Mutations in an antibody Fv against a thioesterase domain-containing protein

The target was a thioesterase domain-containing protein from Alphaproteobacteria.

Target sequence: MTSTQIPDGYRLYKAPELFPEKIGPLYFRRDGDEYEFGFLVEKHHTNFNGMLHGGMMMAFADEMMGIQVYNAIGKRPCVTISLNFDFIAGAKQGEWVTLKSSITRQGLSVVFIRGELLVGDKIILTADGIWKIIGR

Starting Fv, numbered sequentially along each chain: VH: QVQLQQSGPRLVRPSQTLSLTCAISGDSSALSKYDWSWIRQSPSRGLEWLGRTETQNPDYNDYAVSVKSRITVNPDTSRNQFTLQLNSVTPEDTALYYCARLRPTKGNFDIWGQGTLVTVSS VL: QSALTQPASVSGSPGQSITISCTGTSSNIGRKKFVSWYQQHPDKAPKVLLYEVSKRPSGVSSRFSGSKSGNTASLTISGLQAEDQADYHCSSSDNSALIVFGGGTKLTVL

A model of the two together, with the target as the first chain:
Amino acid sequence: MTSTQIPDGYRLYKAPELFPEKIGPLYFRRDGDEYEFGFLVEKHHTNFNGMLHGGMMMAFADEMMGIQVYNAIGKRPCVTISLNFDFIAGAKQGEWVTLKSSITRQGLSVVFIRGELLVGDKIILTADGIWKIIGR
Amino acid sequence: QVQLQQSGPRLVRPSQTLSLTCAISGDSSALSKYDWSWIRQSPSRGLEWLGRTETQNPDYNDYAVSVKSRITVNPDTSRNQFTLQLNSVTPEDTALYYCARLRPTKGNFDIWGQGTLVTVSS
Amino acid sequence: QSALTQPASVSGSPGQSITISCTGTSSNIGRKKFVSWYQQHPDKAPKVLLYEVSKRPSGVSSRFSGSKSGNTASLTISGLQAEDQADYHCSSSDNSALIVFGGGTKLTVL
């Protein structure tokens, strides 16, 4: 039996009455320019077979990669234009899922970003995305 | 390099509010990038962590149980500083007060202010 | 009273090794990787010596090493030097995301 807990330094991402609260709890930590995001797989994140739901992986990636873009562009409004996912492996209840992402190109009106979801060192999902910067 | 400079009164009467300020220099955006804490040291005790704030979301403030009902830590991004307010002080609050930067990914305090000795007495 | 227990004092002679203990609980040192050590000379602010149990920041001598076993963390100073005479503090995080410190240890170099 594996005892799993929120890794050290992570704090609850508070989004009262918004989508991240409904799919959460979600967690973050920030140290300089680095953002790290994660969540502990709980029963409400799983499908009938007890595996992490693919929809939860996509929702987590969209939400957290969007926050990364938002902060990188000076907190200007932005929206998702495109996200493409490859589902590589599963995760089980009690596992800690993290996001690693990097902006691959930041233009004047669009931002390209790549993300990976991981359990430990195991990649479970890859994402390639495009965000639109609103109104400027 | 990032440096912390403390200011505030050195004598406070019992029942009043102790207020200290920690100014950050060497990086005008550092306040928004890290967690910031107040820590005190008394002659009869070692170091005691009091609380921390994360500048962009004050709902993320954490406070030590011993002072939670009396303490507030407030960021001021326009001045690149943060403050401690400790209400209803008693002589037991006499201590050397430090501000410090907390590295959330490493769990250490890697930059400290110079310290402010605050005496609470009549 | 401190959440983490350290001896009040330790002493050693130049060139020797000494160890300072820091004992907590399973809710902090026993389970957390966030265990740090600080050196404090008289009238100075603390300075981090070790973090994450055993990692040294840039500029800290390899004479300082750290470990933990169960609920006890240890700081070992080898090749003791006069300038090592200082107060030493341990710290850990807690399950409730609070920060706790030890009571401090005064190291005397003979």
């Amino acid at each position: 039996m594996t005892s799993t807990q929120i890794p050290d330094g992570y704090r609850l991402y508070k989004a009262p009455e918004l989508f991240p609260e409904k799919i959460g709890p979600l967690y973050f930590r920030r140290d300089g320019d680095e953002y790290e995001f994660g969540f502990l797989v709980e029963k409400h994140h799983t499908n009938f077979n007890g595996m992490l739901h693919g929809g939860m992986m996509m929702a987590f990636a969209d939400e957290m990669m969007g926050i990364q873009v938002y902060n990188a562009i000076g907190k200007r409004p932005c929206v998702t234009i495109s996200l493409n996912f490859d589902f590589i492996a599963g995760a089980k209840q009690g596992e800690w899922v993290t996001l690693k992402s990097s902006i691959t190109r930041q233009g004047l009106s669009v931002v390209f970003i790549r993300g990976e979801l991981l359990v430990g060192d195991k990649i479970i999902l890859t994402a390639d995305g495009i965000w639109k910067i609103i109104g400027r | 390099q990032v440096q912390l400079q403390q200011s505030g009164p050195r004598l406070v009467r019992p029942s009043q509010t102790l207020s200290l300020t920690c100014a950050i220099s060497g990086d005008s955006s550092a306040l928004s990038k890290y967690d910031w804490s107040w820590i005190r040291q008394s002659p009869s005790r070692g170091l005691e962590w009091l609380g921390r704030t994360e500048t962009q979301n004050p709902d993320y403030n954490d406070y030590a149980v011993s002072v939670k009902s009396r303490i507030t830590v407030n960021p001021d991004t326009s001045r690149n500083q943060f403050t401690l307010q400790l209400n209803s002080v008693t002589p037991e609050d006499t201590a050397l007060y430090y501000c410090a930067r907390l590295r959330p990914t490493k769990g250490n305090f890697d930059i400290w202010g110079q310290g402010t000795l605050v005496t609470v007495s009549s | 009273q401190s959440a983490l227990t350290q001896p009040a004092s330790v002493s050693g002679s130049p060139g020797q090794s000494i160890t300072i203990s820091c004992t907590g609980t399973s809710s902090n040192i026993g389970r957390k990787k966030f265990v740090s050590w600080y050196q404090q000379h008289p009238d100075k602010a603390p300075k981090v010596l070790l973090y994450e149990v055993s990692k040294r920041p840039s500029g800290v001598s390899s004479r300082f090493s750290g470990s933990k076993s169960g609920n006890t963390a240890s700081l070992t100073i080898s090749g003791l030097q006069a300038e090592d005479q200082a107060d030493y503090h341990c710290s850990s995080s807690d399950n409730s995301a609070l920060i706790v410190f030890g009571g401090g240890t005064k190291l005397t170099v003979l």

All structures and effects on binding described here were predicted by computation, and none was measured in a laboratory.

Variant 1. Heavy Asp35Glu lengthened a side chain that formed a salt bridge with target Arg11, and light Phe34Thr removed a ring lying against target Asp8 and Gly9. Predicted affinity was far lower than for the starting design. No reliable binding pose emerged. The bridge may have needed the shorter acid, or the ring's packing may have been missed.

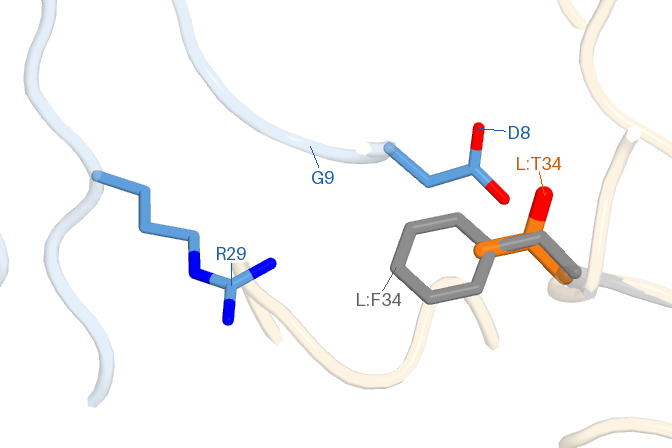
Light Phe34Thr laid onto the earlier pose, with the old side chain gray, the new one orange and target Asp8, Gly9 and Arg29 blue. Each close-up shows one of several predicted models, with close polar atoms joined by dashes; some don't hold up in repeat predictions, and the text doesn't count them.

Variant 2. Heavy Gln56Leu replaced a hydrogen-bond partner of target Lys75, while light Phe34Ser removed the ring beside target Asp8 and Gly9. Computed binding went down. Leu56 lay against target Tyr13, Phe28 and Tyr35, but Ser34 only grazed target Asp8, and heavy Asp59 and Tyr60 lost hydrogen bonds to target Lys14. The new hydrophobic contacts apparently did not repay these losses.

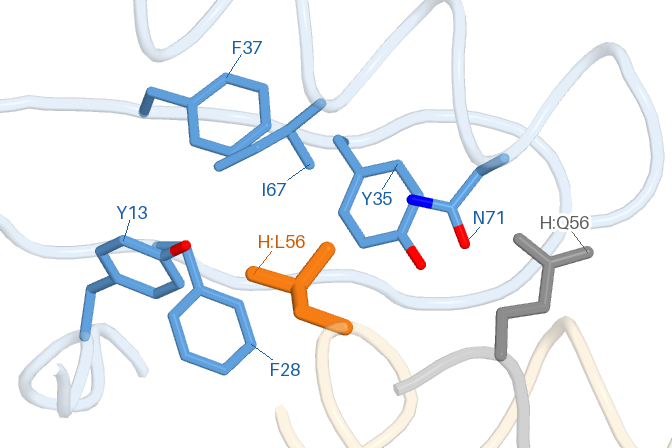
Heavy Gln56Leu near target Tyr13, Phe28 and Tyr35, with the old binder laid onto the new pose.

Variant 3. Heavy Lys33Glu reversed a charge paired with target Asp33. Heavy Tyr60Ile replaced a residue that touched target Arg11, Tyr13, Lys14 and Phe28. Together they were predicted to be severely damaging, and the complex could not be modelled with confidence. Repulsion from target Asp33 and uncompensated loss of the tyrosine's contacts were both plausible causes.

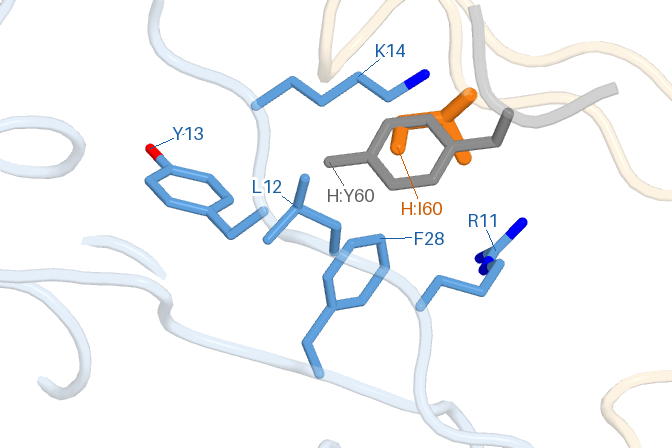
Heavy Tyr60Ile beside target Arg11, Tyr13, Lys14 and Phe28.

Variant 4. Heavy Arg52Glu reversed a positive charge close to target Arg11, and heavy Pro104Tyr enlarged a CDR-H3 residue resting on target Asp31. The result was a large predicted loss, with no dependable pose. Relieving like-charge repulsion should help in principle, so the bulky tyrosine may have disturbed the loop, or Arg52 may have had a structural role.

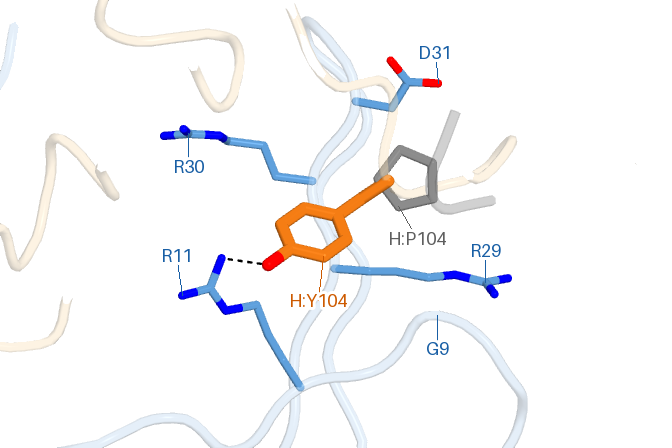
Heavy Pro104Tyr with target Gly9, Arg11 and Arg29 through Asp31.

Variant 5. Heavy Tyr60Arg changed the residue lying against target Arg11 and Lys14, and light Arg31Tyr changed one that only brushed target Gln5. This variant was expected to be a much weaker binder. Its placement was uncertain, but a positive charge next to two basic target residues was a likely liability.

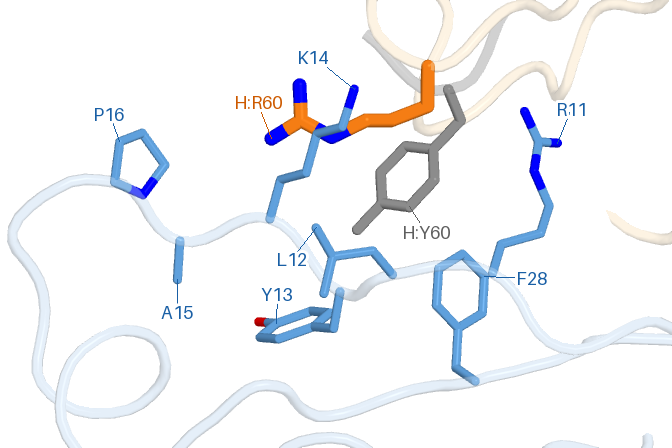
Heavy Tyr60Arg laid onto the earlier pose, near target Arg11, Lys14 and Phe28.

Variant 6. Heavy Arg103Phe and Pro104Thr altered neighbours that both touched target Asp31, the arginine also forming a salt bridge with it. Computed binding fell sharply, and no convincing pose remained. Phenylalanine could not replace the charge pair, and losing proline may have loosened the loop.

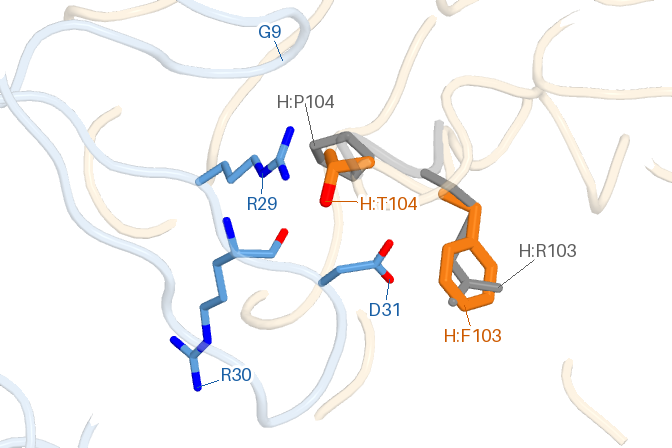
Heavy Arg103Phe and Pro104Thr laid onto the earlier pose, near target Arg29 through Asp31.

Variant 7. Heavy Thr105Met replaced a residue that touched target Arg29 and hydrogen-bonded to target Asp31. Light Asn95Asp changed one without a steady contact. The pair was predicted to be advantageous and became the running best. Met105 kept the backbone hydrogen bond and extended its packing to target Arg30, Glu34, Tyr35 and Glu36. Asp95 barely reached target Gln5, while light Ser93 gained a hydrogen bond to target Asp8. The long, flexible methionine plausibly covered the target's strands better, although its effect was not isolated.

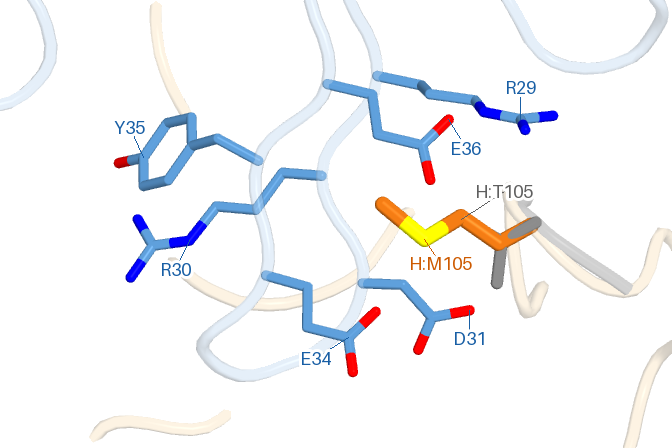
Heavy Thr105Met with target Arg29 through Asp31 and Glu34 through Glu36.

Variant 8. Heavy Ser32Gln and Lys33Thr changed residues with backbone hydrogen bonds to target Arg30 and Gly32, respectively; the lysine also paired with target Asp33. Predicted affinity was lower than for the running best. Both backbone bonds survived, but the salt bridge disappeared, as did the bond from heavy Met105 to target Asp31. Either loss could have contributed.

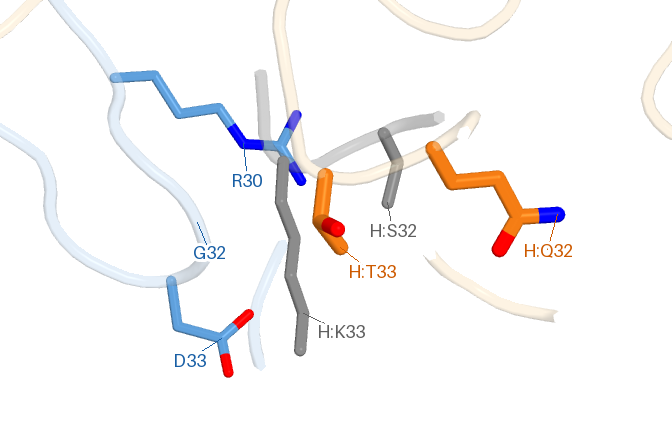
Heavy Ser32Gln and Lys33Thr beside target Arg30, Gly32 and Asp33.

Variant 9. Heavy Glu54Tyr replaced an acid lying against target Arg11, and heavy Tyr60Asp removed the ring touching target Tyr13, Lys14 and Phe28. Computed binding went up, and both mutations were carried forward. Tyr54 packed against target Arg11 and Phe28, while Asp60 formed a salt bridge with target Lys14. Heavy Arg52 stopped packing against target Arg11. In effect, ring and acid traded places in CDR-H2, probably preserving aromatic contact while matching the lysine's charge.

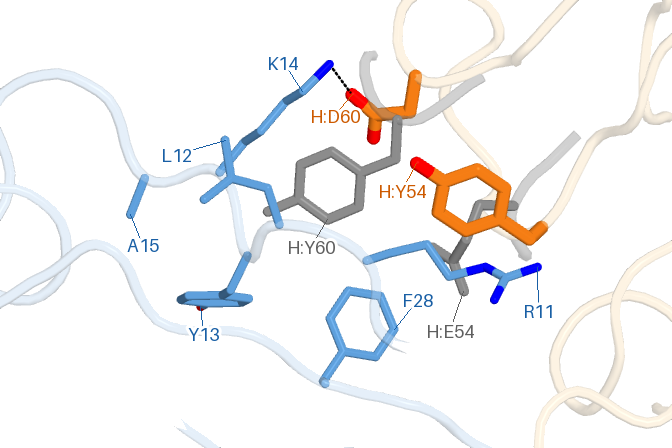
Heavy Glu54Tyr and Tyr60Asp with target Arg11, Tyr13, Lys14 and Phe28.

Variant 10. Heavy Arg52Lys kept the positive charge near target Arg11, and heavy Arg103Tyr replaced the salt-bridge partner of target Asp31. The predicted loss against the running best was large, and the model gave no trustworthy pose. As in variant 6, an aromatic residue at heavy 103 could not supply the charge pair, a possible common cause.

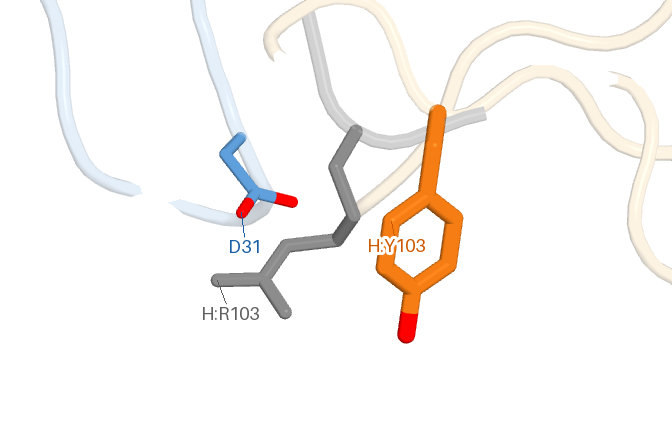
Heavy Arg103Tyr beside target Asp31.

Variant 11. Heavy Asp35Arg reversed the charge paired with target Arg11, and heavy Asp59Glu lengthened a residue in marginal contact with target Lys14. The variant was expected to be a weaker binder. It adopted a different pose, with Arg35 near the like-charged target Arg29 and Glu59 grazing target Arg30. Loss of the original charge match may have displaced the antibody.

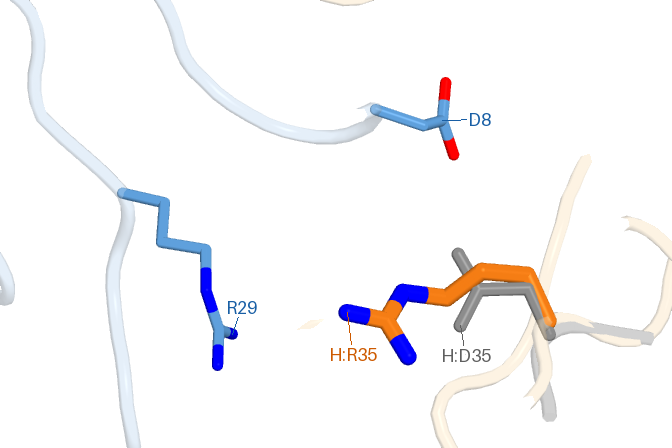
Heavy Asp35Arg near target Asp8 and Arg29, with the old binder laid onto the new pose.

Variant 12. Heavy Met105Gln put a polar amide in place of the side chain spanning target Arg29, Glu34 and Glu36. Light Lys33His changed a residue with a backbone hydrogen bond to target Asp8. The combination was predicted to be damaging. The pose shifted, leaving Gln105 with a backbone hydrogen bond to target Gln5 and His33 against target Ile6. Methionine's nonpolar packing or lysine's charge may have helped hold the earlier arrangement.

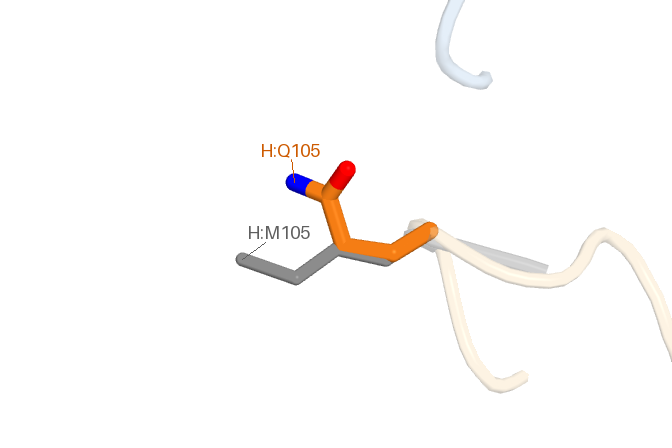
Heavy Met105Gln, with the old binder laid onto the new pose and no target residue close enough to draw.

Variant 13. Heavy Ser32Glu and light Ser93Tyr enlarged two serines, the first with a backbone hydrogen bond to target Arg30 and the second hydrogen-bonded to target Asp8. Predicted affinity was higher, making this the running best. Glu32 kept the backbone bond and added a salt bridge to target Lys75, while Tyr93 rested against target Asp8. Heavy Asp60 gained a backbone bond to target Arg11, and light Lys33 lost its own to target Asp8. The added charge pair and the broader packing may both have helped.

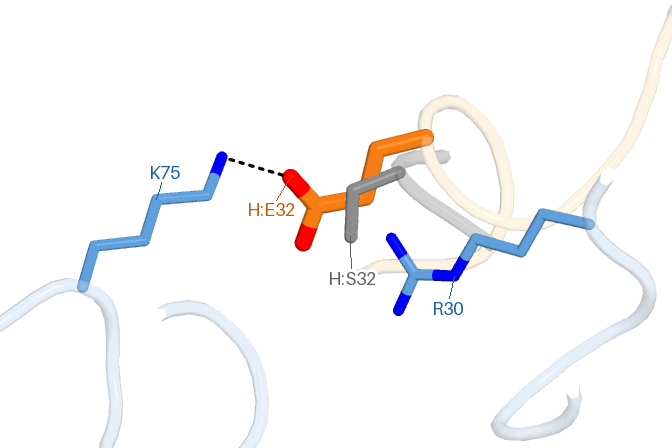
Heavy Ser32Glu with target Arg30 and Lys75.

Variant 14. Heavy Arg103Asp reversed the charge facing target Asp31, and light Phe34Tyr added a hydroxyl to the ring on target Asp8. Computed binding went down steeply, and the pose was unresolved. Repulsion between the two aspartates was a likely cause, though a cost from the hydroxyl could not be excluded.

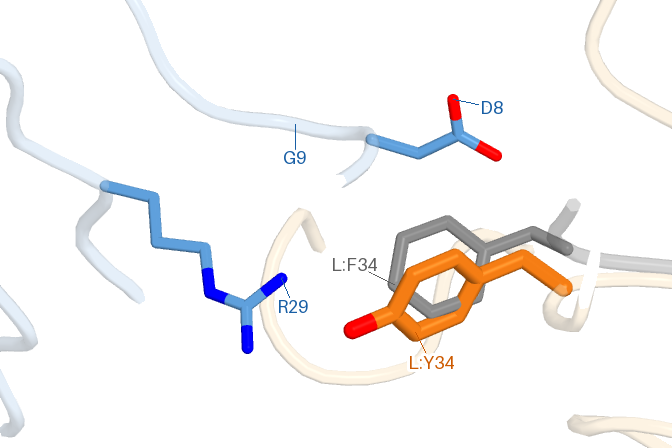
Light Phe34Tyr laid onto the earlier pose, near target Asp8, Gly9 and Arg29.

Variant 15. Heavy Asn57Asp changed a residue that scarcely met target Lys14, while heavy Met105Asp replaced one whose contacts included target Asp31, Glu34 and Glu36. These mutations were predicted to be highly damaging. No reliable complex was obtained, but a short acid at heavy 105 would probably sacrifice packing and repel those target carboxylates.

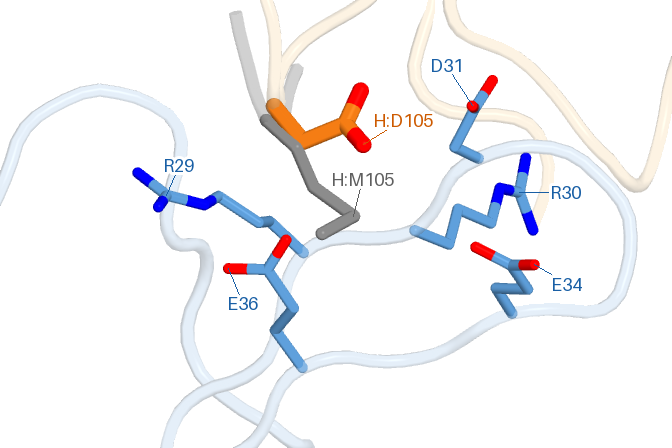
Heavy Met105Asp with target Arg29, Arg30, Asp31, Glu34 and Glu36.

Variant 16. Heavy Arg103Lys retained the positive charge paired with target Asp31, and heavy Pro104His replaced the proline, which by now lay against target Arg30. Predicted affinity was much lower. Lys103 still touched target Asp31 but formed no salt bridge. His104 hydrogen-bonded to target Gly9 and Asp31 and touched target Arg11, while heavy Met105 lost contact with target Arg30. The new contacts apparently could not make up for losing arginine's geometry, proline's rigidity or both.

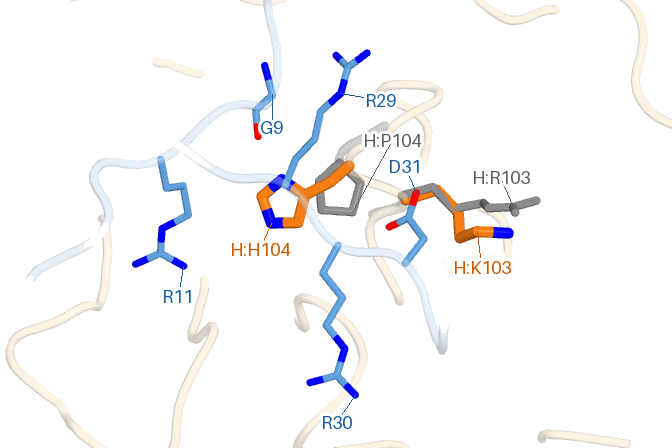
Heavy Arg103Lys and Pro104His with target Gly9, Arg11 and Arg29 through Asp31.

The best design overall was variant 13, which was expected to be a far stronger binder than the start. It carried heavy Ser32Glu, Glu54Tyr, Tyr60Asp and Thr105Met, with light Ser93Tyr and Asn95Asp.

Final sequence: VH: QVQLQQSGPRLVRPSQTLSLTCAISGDSSALEKYDWSWIRQSPSRGLEWLGRTYTQNPDDNDYAVSVKSRITVNPDTSRNQFTLQLNSVTPEDTALYYCARLRPMKGNFDIWGQGTLVTVSS VL: QSALTQPASVSGSPGQSITISCTGTSSNIGRKKFVSWYQQHPDKAPKVLLYEVSKRPSGVSSRFSGSKSGNTASLTISGLQAEDQADYHCSSYDDSALIVFGGGTKLTVL

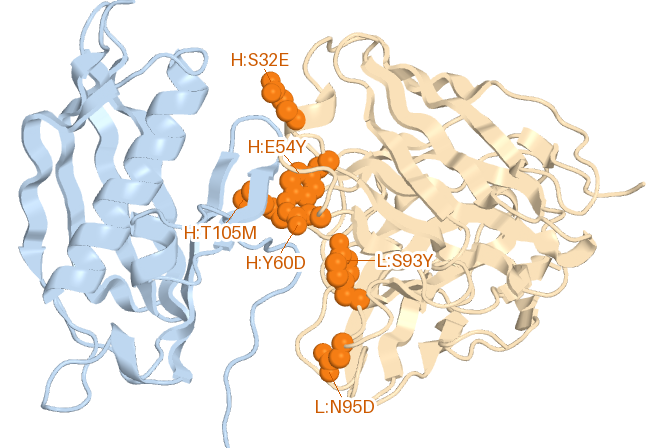
The final complex, with the target pale blue, the binder pale orange and side chains that differ from the start as orange spheres.

Because mutations came in pairs, preferences at single positions remained inferences. Around target Asp31, the predictions favored a CDR-H3 with arginine at heavy 103 for the salt bridge, proline at 104 and a long nonpolar side chain, methionine, at 105. Heavy Lys33 and Tyr34 covered the adjoining target Gly32.

The predictions also favored acids facing the target's basic residues: heavy Asp35 and Asp62 at target Arg11, heavy Asp60 at target Lys14 and heavy Glu32 at target Lys75. Aromatic rings suited heavy 54, against target Arg11 and Phe28, and light 34 and 93, where phenylalanine and tyrosine respectively met target Asp8 alongside a salt bridge from light Lys33.

The changes to avoid, by the same predictions, were replacing heavy Arg103, heavy Pro104 or light Phe34, placing a positive charge at heavy 35 or 60, and placing an acid at heavy 33 or 105. Heavy Arg52 also appeared best retained, although its contacts did not explain why.